# Designing a minibinder for a Rhodobacterales metal-binding protein

The binder covers a surface where a helix of the target lies beside the edge of a β-sheet, with nonpolar side chains between them and charged ones toward one end. The target is a metal-binding protein from Rhodobacterales, possibly a single domain of it.

Target sequence: MIWTTDTHRFTATTCQHTGRDCPALARMAEKLAGAMESARPTTTEDFEIEGTSTLDRCPYRCPARFRASHARIRIFCGVDGDAEIGPLDRLADLLLSAEAGGLPASAAPRPCAMVEVVPGAQG

Starting minibinder, 67 residues: MLEITIKDSRGNTVTVTMKDEDSESAYLRLTAPDGKSVEFEAQLSMGEALKEADLLLEEADKEEERQ

Here is the predicted structure of the unmutated complex.
Amino acid sequence: MIWTTDTHRFTATTCQHTGRDCPALARMAEKLAGAMESARPTTTEDFEIEGTSTLDRCPYRCPARFRASHARIRIFCGVDGDAEIGPLDRLADLLLSAEAGGLPASAAPRPCAMVEVVPGAQG
Amino acid sequence: MLEITIKDSRGNTVTVTMKDEDSESAYLRLTAPDGKSVEFEAQLSMGEALKEADLLLEEADKEEERQ
């Protein structure tokens, strides 16, 4: 699933629990993007956060792990709150790209869904 | 529970804790590299809490340079 707002482009996998798009993940992605945009005028270009959340609007209450910067946001559902972002980023590079080349035999946890947010083409 | 962590290059960490992404209340904890911390709660949305966290890190840098 791909969608846009005036400021951002969102790319998400379907949820492995339902086989469909995850509205809770999409909502969290939009809220986090809005928060990062709100902070942009007063923060540095290298401003970066990491975090965790529980998607309470999800019927499975998926835990989410995320990293966000002004250049990119990624949210991973169905992983421990202390999961390492590096292995998750490598999985996202493969699964969210238009040119998926195959999955690595990684030991990284496999999220049930993920989303990537980037600034829109207006810039 | 929503928890956000921001770190600077000096080892200061701000942890922002909120009920969820829609909360208008946030708990912030600034922790110095030596483990000492200060904390407070304020009426802040997620975006406002991020601005406040960055300000706290900026003020921590100033205090370290003034010593």

Every structure and outcome here is a model's prediction, and none comes from an experiment. Each candidate is made from, and compared with, the reference: the best design so far, initially the starting one. Target residues are identified as the target's; all others belong to the binder.

1. What happens with Leu2→Tyr, Glu3→Asp, Ile6→Phe and Met46→Val? In the binder's first strand, Leu2 touches target Phe66, Glu3 pairs backbones with target Thr52, and Ile6 meets target Phe47 and Ile49. Helical Met46 rests against target Lys31, Leu32 and Ala35. The candidate is a much poorer predicted binder. It has no reliable placement on the target, so contacts cannot identify the cause.

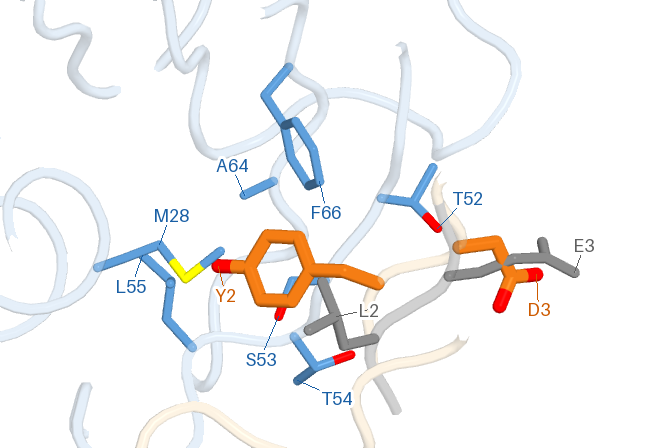
Leu2→Tyr and Glu3→Asp laid onto the earlier pose near target Thr52 and Phe66, with old side chains gray, new ones orange and target residues blue. Dashes in these pictures mark polar contacts in a single prediction; the text follows the consensus of the predictions, so the two can differ.

2. How do Ile4→Trp and Gly47→Tyr fare? Ile4 contacts target Ile49 and Phe66, while Gly47, in the binder's helix, grazes target Ala35, Ser38 and Ala39. The pair is predicted to be neutral and is not kept. Trp4 retains the same partners and Tyr47 leans on target Ala35 and Ser38. Gains and losses at neighboring residues may cancel.

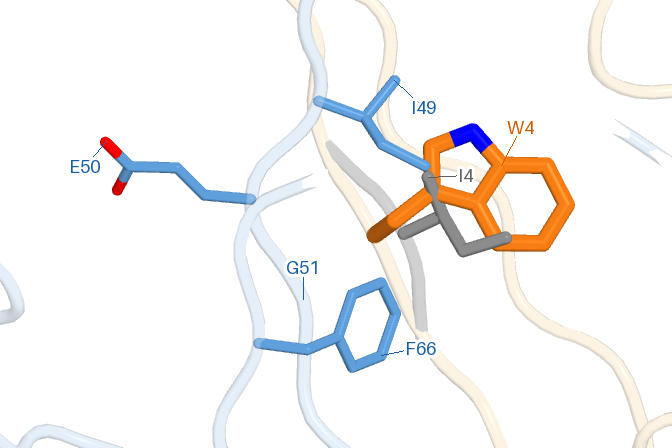
Ile4→Trp beside target Ile49 and Phe66.

3. What do Met1→Gly and Asp54→Gln do? Met1 makes a backbone hydrogen bond with target Thr54, and helical Asp54 touches target Thr43 and Phe47. This is a better predicted binder and becomes the reference. Gly1 keeps the bond and Gln54 retains target Thr43, while Leu50 now reaches target Met36, and Lys51 and Leu55 reach target Thr42. An uncharged amide may let the helix settle more comfortably, but neither mutation is tested alone.

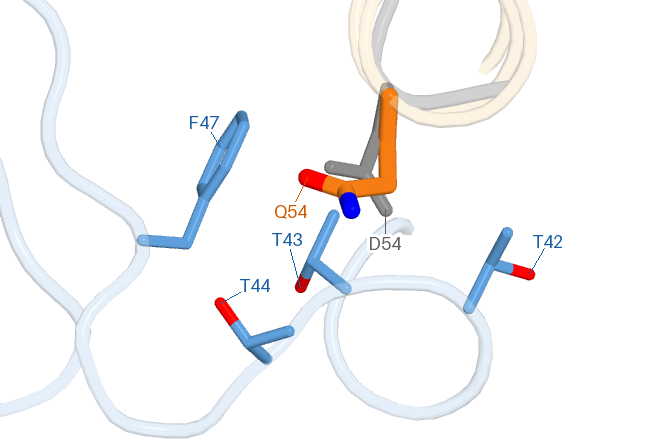
Asp54→Gln near target Thr42, Thr43, Thr44 and Phe47.

4. What follows from Ile4→Val, Glu21→Tyr, Leu50→Phe and Lys51→Leu? Ile4 touches target Ile49 and Phe66, and loop residue Glu21 forms a salt bridge with target Arg27. In the helix, Leu50 sits among target Ala35, Met36, Phe47 and Ile49, and Lys51 hydrogen-bonds to the backbone of target Ser38. The set is predicted to be deleterious. Phe50 adds target Leu32, but that bridge and bond disappear, as does Asp22's bridge to target Arg57. The polar losses may outweigh the extra packing.

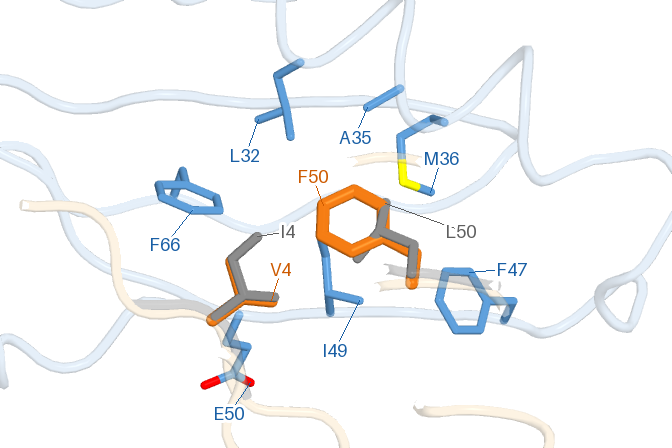
Leu50→Phe and Ile4→Val among target Leu32, Met36, Ile49 and Phe66.

5. What about Gly47→Lys and Leu50→Arg? Gly47 skims the target helix, and Leu50 fills the nonpolar pocket around target Met36 and Ile49. The pair is predicted to be strongly deleterious, and no dependable complex emerges. A likely cause is the cost of burying arginine's charge, although Lys47 could contribute.

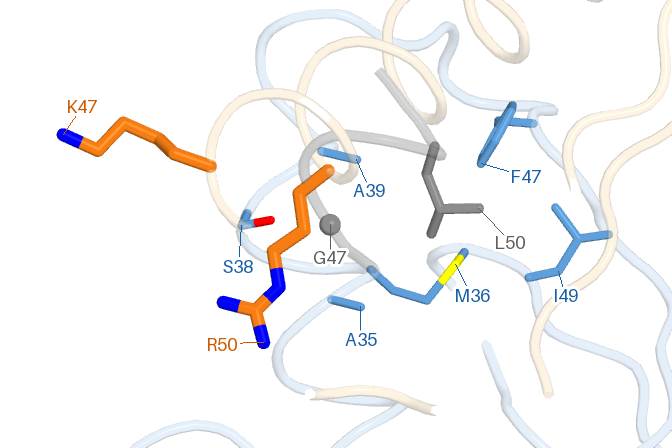
Leu50→Arg and Gly47→Lys laid onto the earlier pose near target Ala35, Met36, Phe47 and Ile49.

6. Do Ile6→Val and Gly47→Ala matter? Ile6 lies against target Phe47 and Ile49, and Gly47 just brushes the target helix. Predicted binding is about the same, so the reference stays. Val6 keeps both partners and Ala47 touches target Ala35, suggesting that a methyl group more or less is easily accommodated here.

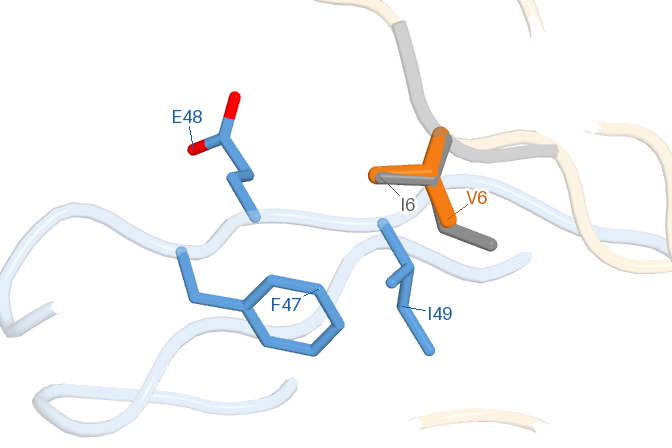
Ile6→Val beside target Phe47, Glu48 and Ile49.

7. What is the effect of Leu2→Ser, Gly47→Ser, Leu55→Ala and Glu58→Gln? Leu2 contacts target Phe66, Gly47 lies near target Ala35, and Leu55 touches target Thr42, which Glu58 only grazes. A much poorer predicted binder results. Ser2 trades its nonpolar contact for a hydrogen bond to target Ser53, Ala55 has no stable partner, and Met46 loses target Lys31 and Leu32. Thinner packing in several places probably explains the drop.

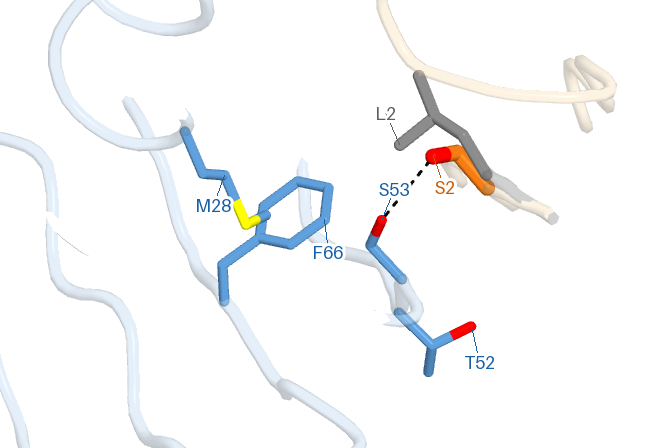
Leu2→Ser near target Ser53 and Phe66.

8. How does the design respond to Glu3→Asp, Ile4→Val, Asp22→Tyr and Lys51→Leu? Glu3 and Ile4 lie along the target sheet, loop residue Asp22 bridges to target Arg27, Lys31 and Arg57, and Lys51 bonds to target Ser38. It becomes a poorer predicted binder. Asp3 preserves the backbone pairing, but Val4 loses target Phe66 and Leu51 loses the hydrogen bond. Tyr22 touches target Lys31 and Arg57 without balancing their charge, plausibly part of the cost.

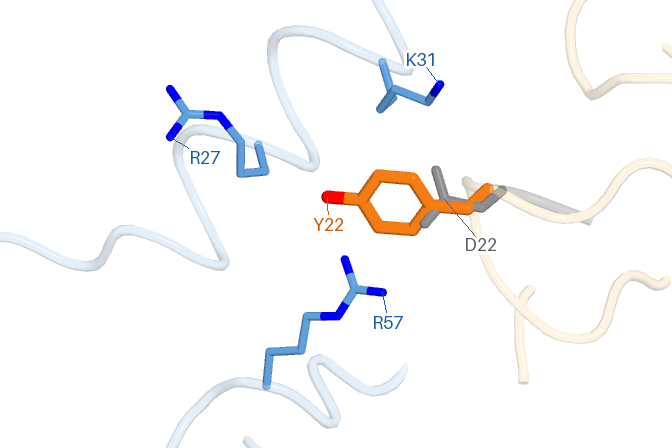
Asp22→Tyr facing target Arg27, Lys31 and Arg57.

9. What comes of Leu2→Met with Ile6→Val? Leu2 meets target Phe66, and Ile6 meets target Phe47 and Ile49. The mutations are predicted to be neutral and are left behind. Met2 shifts to target Ser53, Val6 holds its contacts, and Gly1 loses its backbone bond, so the tip of the strand appears to have some freedom.

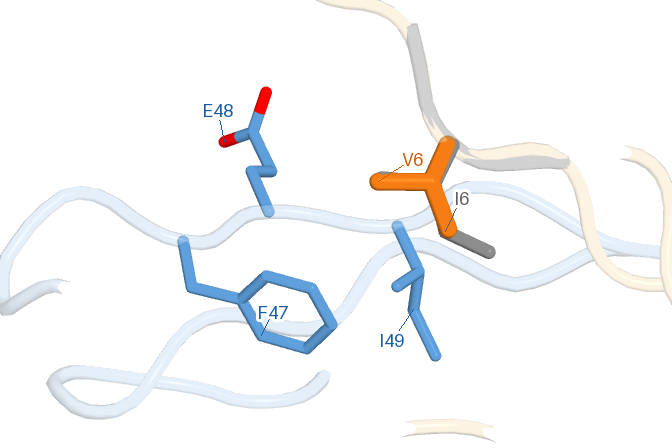
Ile6→Val against target Phe47 and Ile49.

10. Where do Glu21→Asp and Gly47→Phe lead? Glu21 bridges to target Arg27 and lies against target Met28 and Lys31; Gly47 hardly reaches the target helix. They give a poorer predicted binder. The shorter Asp21 keeps the bridge but loses target Met28. Phe47 meets target Ala35 and Ser38, while Ile4, Leu50 and Lys51 lose contacts. Since tyrosine is tolerated at position 47 in candidate 2, bulk alone is a doubtful explanation.

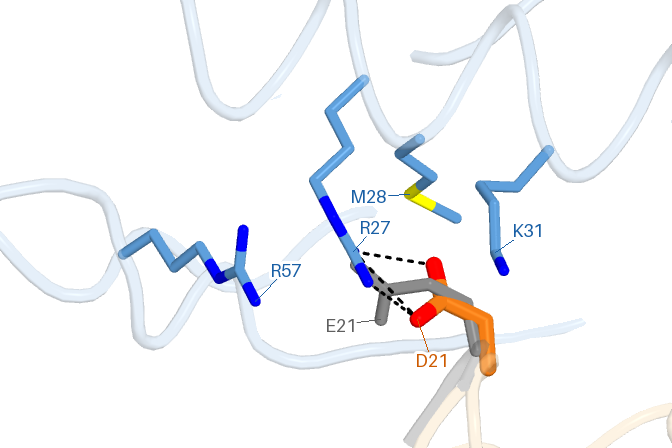
Glu21→Asp near target Arg27, Met28 and Lys31.

11. What do Met46→Tyr, Leu50→His, Lys51→Tyr and Leu55→Val bring? The original residues line the binder's helix, contacting the target helix from Lys31 to Thr42. The combination is predicted to be strongly deleterious, with no trustworthy bound arrangement. Polar histidine may suit the pocket badly and the tyrosines may crowd the helices, but their effects cannot be separated.

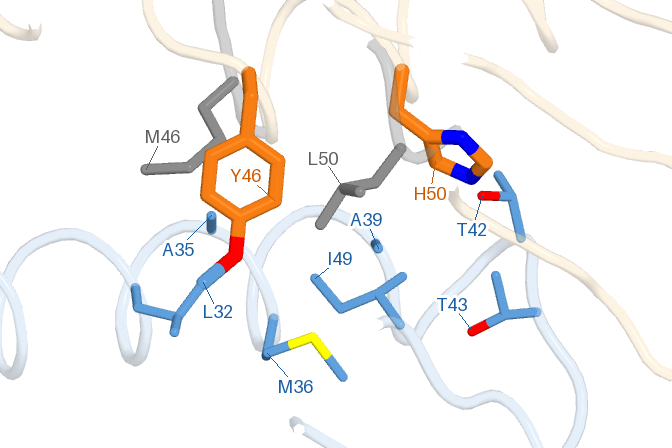
Leu50→His and Met46→Tyr with target Leu32, Ala35, Met36 and Ile49.

12. How does Ile6→Val combine with Met46→Leu? Ile6 touches target Phe47 and Ile49, and Met46 spans target Lys31, Leu32 and Ala35. The candidate is a comparable predicted binder, and the reference stands. Val6 again keeps its partners, while Leu46 retains only target Ala35. Methionine's full reach seems dispensable when the replacement is nonpolar.

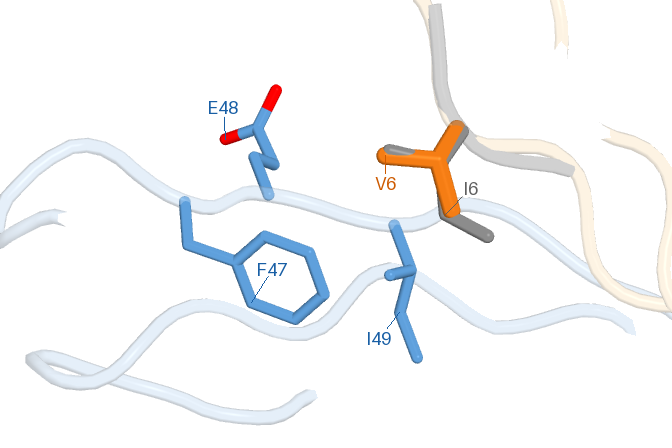
Ile6→Val next to target Phe47, Glu48 and Ile49.

13. What results from Gly1→Met, Leu2→Ile, Leu50→Lys and Leu55→Lys? Gly1 bonds to target Thr54, Leu2 touches target Phe66, Leu50 occupies the pocket, and Leu55 meets target Thr42. This is a far poorer predicted binder, and its position on the target is uncertain. As in candidate 5, a charge at position 50 is the main suspect, again accompanied by other mutations.

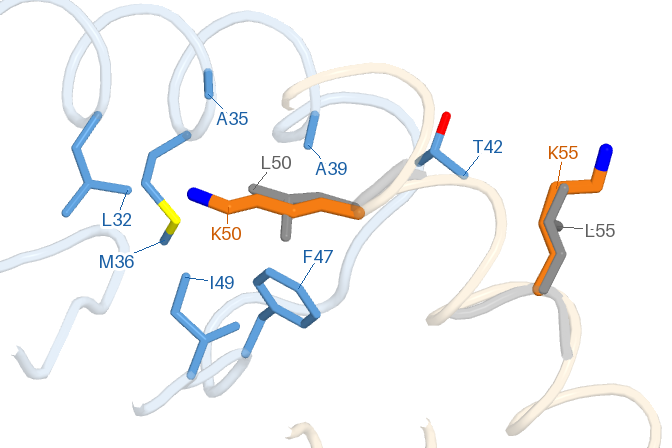
Leu50→Lys and Leu55→Lys laid onto the earlier pose near target Met36, Thr42, Phe47 and Ile49.

14. Do Thr17→Arg and Pro33→Lys make a difference? Thr17, in the second strand, and Pro33, in a loop, have no lasting contact with the target. The pair is predicted to be neutral and is not adopted. Neither new side chain finds a partner, which probably explains why the added charge matters little.

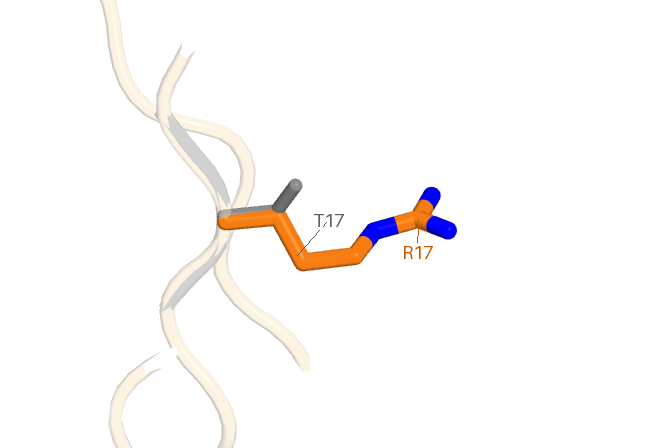
Thr17→Arg, with no target residue near enough to draw.

15. What happens with Glu21→Arg and Asp22→Glu? Both original residues bridge to target Arg27, and Asp22 also pairs with target Lys31 and Arg57. The change is predicted to be strongly deleterious. Neither new residue holds on to the target, and Gly1, Leu50 and Leu55 also lose contacts. Arg21 is probably repelled by this basic patch, though the longer Glu22 may also fit poorly.

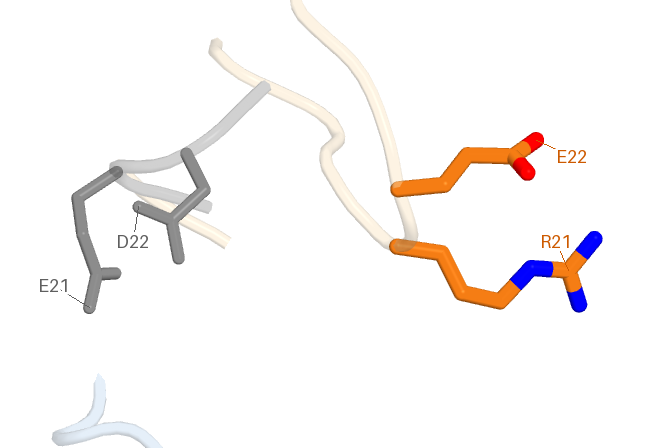
Glu21→Arg and Asp22→Glu, with the old binder laid onto the new pose.

16. How do Leu2→Met, Thr15→Val, Ala32→Thr and Leu50→Phe fare? Leu2 touches target Phe66, and Leu50 contacts target Ala35, Met36, Phe47 and Ile49. Thr15 and Ala32, in the second and third strands, lack stable target contacts. The set is predicted to be beneficial, and this candidate becomes the reference. Phe50 keeps leucine's partners and adds target Leu32, Met2 moves to target Ser53, and Val15 and Thr32 stay unengaged. Fuller packing of the pocket is the likeliest reason, but Phe50 is never tested alone and does not offset its companions in candidate 4.

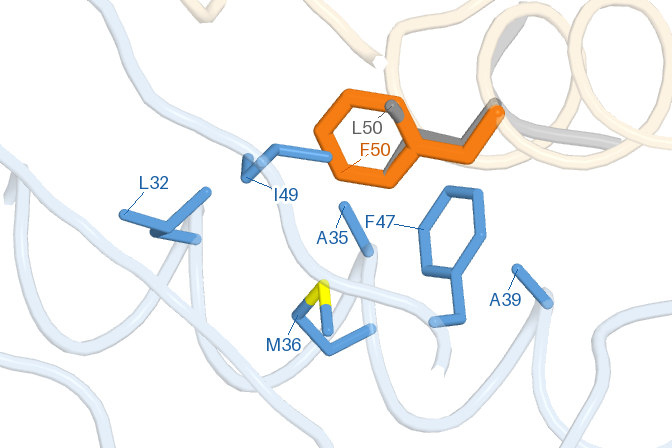
Leu50→Phe among target Leu32, Ala35, Met36, Phe47 and Ile49.

17. What about Lys19→Ala and Leu55→Arg? Loop residue Lys19 has no regular target partner, while Leu55 rests on target Thr42. Predicted binding hardly changes, and the reference is retained. Neither replacement engages the target, suggesting that the contact at position 55 contributes little.

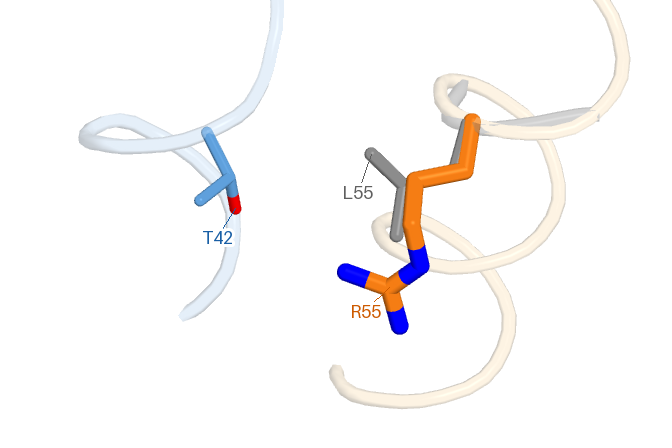
Leu55→Arg near target Thr42.

18. What do Gly47→Ala and Glu65→Ala do? Gly47 grazes the target helix, and Glu65, near the binder's end, makes no persistent contact. They are predicted to be neutral and are not carried forward. Ala47 touches target Ala35 while Lys51 loses its bond to target Ser38, possibly an even trade.

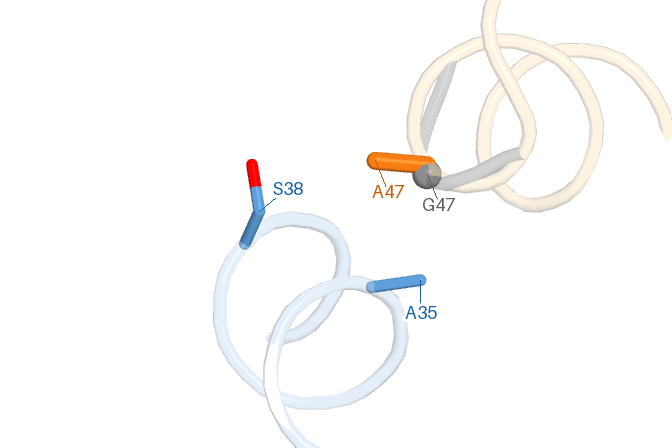
Gly47→Ala beside target Ala35 and Ser38.

19. What follows from Met46→Gln and Phe50→Gln? Both original residues touch target Leu32 and Ala35, with Phe50 extending across the pocket. The candidate is a poorer predicted binder. Gln46 keeps only target Ala35, and Gln50 loses target Leu32 and Ile49. Polar amides probably gain too little from this greasy surface to repay the loss of their surrounding water.

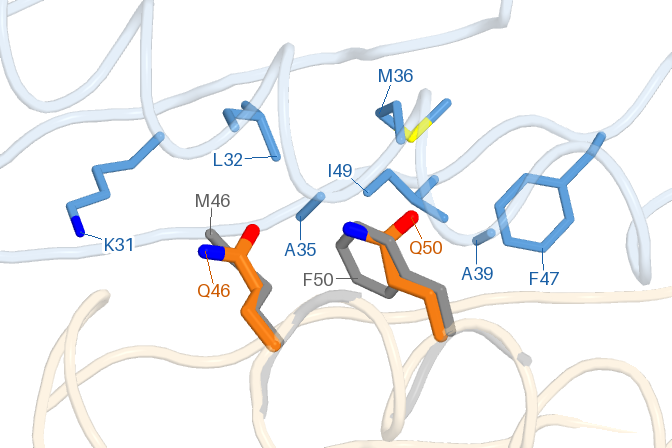
Phe50→Gln and Met46→Gln near target Leu32, Ala35, Met36 and Ile49.

The best design overall is candidate 16, a better predicted binder than the start, with a confidently modelled interface. It carries Met1→Gly and Asp54→Gln from candidate 3, together with Leu2→Met, Thr15→Val, Ala32→Thr and Leu50→Phe.

Final sequence: GMEITIKDSRGNTVVVTMKDEDSESAYLRLTTPDGKSVEFEAQLSMGEAFKEAQLLLEEADKEEERQ

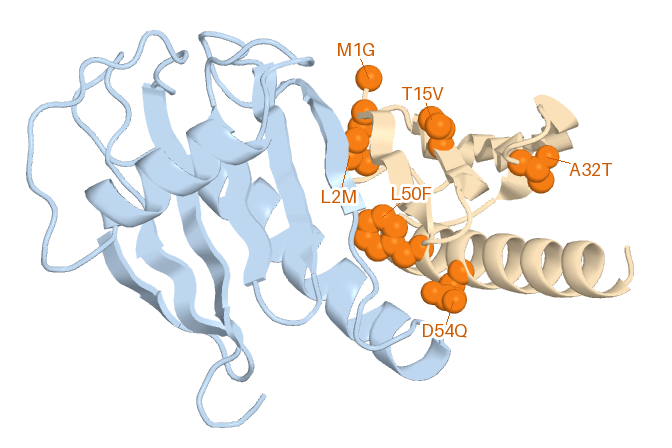
The final complex, with the target pale blue, the binder pale orange and side chains that differ from the start as orange spheres.

For this target, the predictions favor a binder that presents a nonpolar helix face, an acidic loop and an edge strand. On the helix, position 50 is best served by a large nonpolar side chain, phenylalanine in the best design, among target Leu32, Ala35, Met36, Phe47 and Ile49. Methionine or leucine suits position 46. Lys51 and Gln54 are worth keeping, although neither effect is isolated.

In the loop, the predictions favor Glu21 and Asp22 facing target Arg27, Lys31 and Arg57. In the strand, positions 3 and 5 pair through their backbones with target Thr52 and Glu50, while nonpolar residues at 4 and 6 cover target Phe47, Ile49 and Phe66. Isoleucine or tryptophan fits at 4, isoleucine or valine at 6, and leucine or methionine at 2.

The mutations to avoid, judging from the combinations in which they appear, are those that put a charged or polar side chain at 50, remove or reverse the loop's negative charge, or strip several nonpolar contacts at once.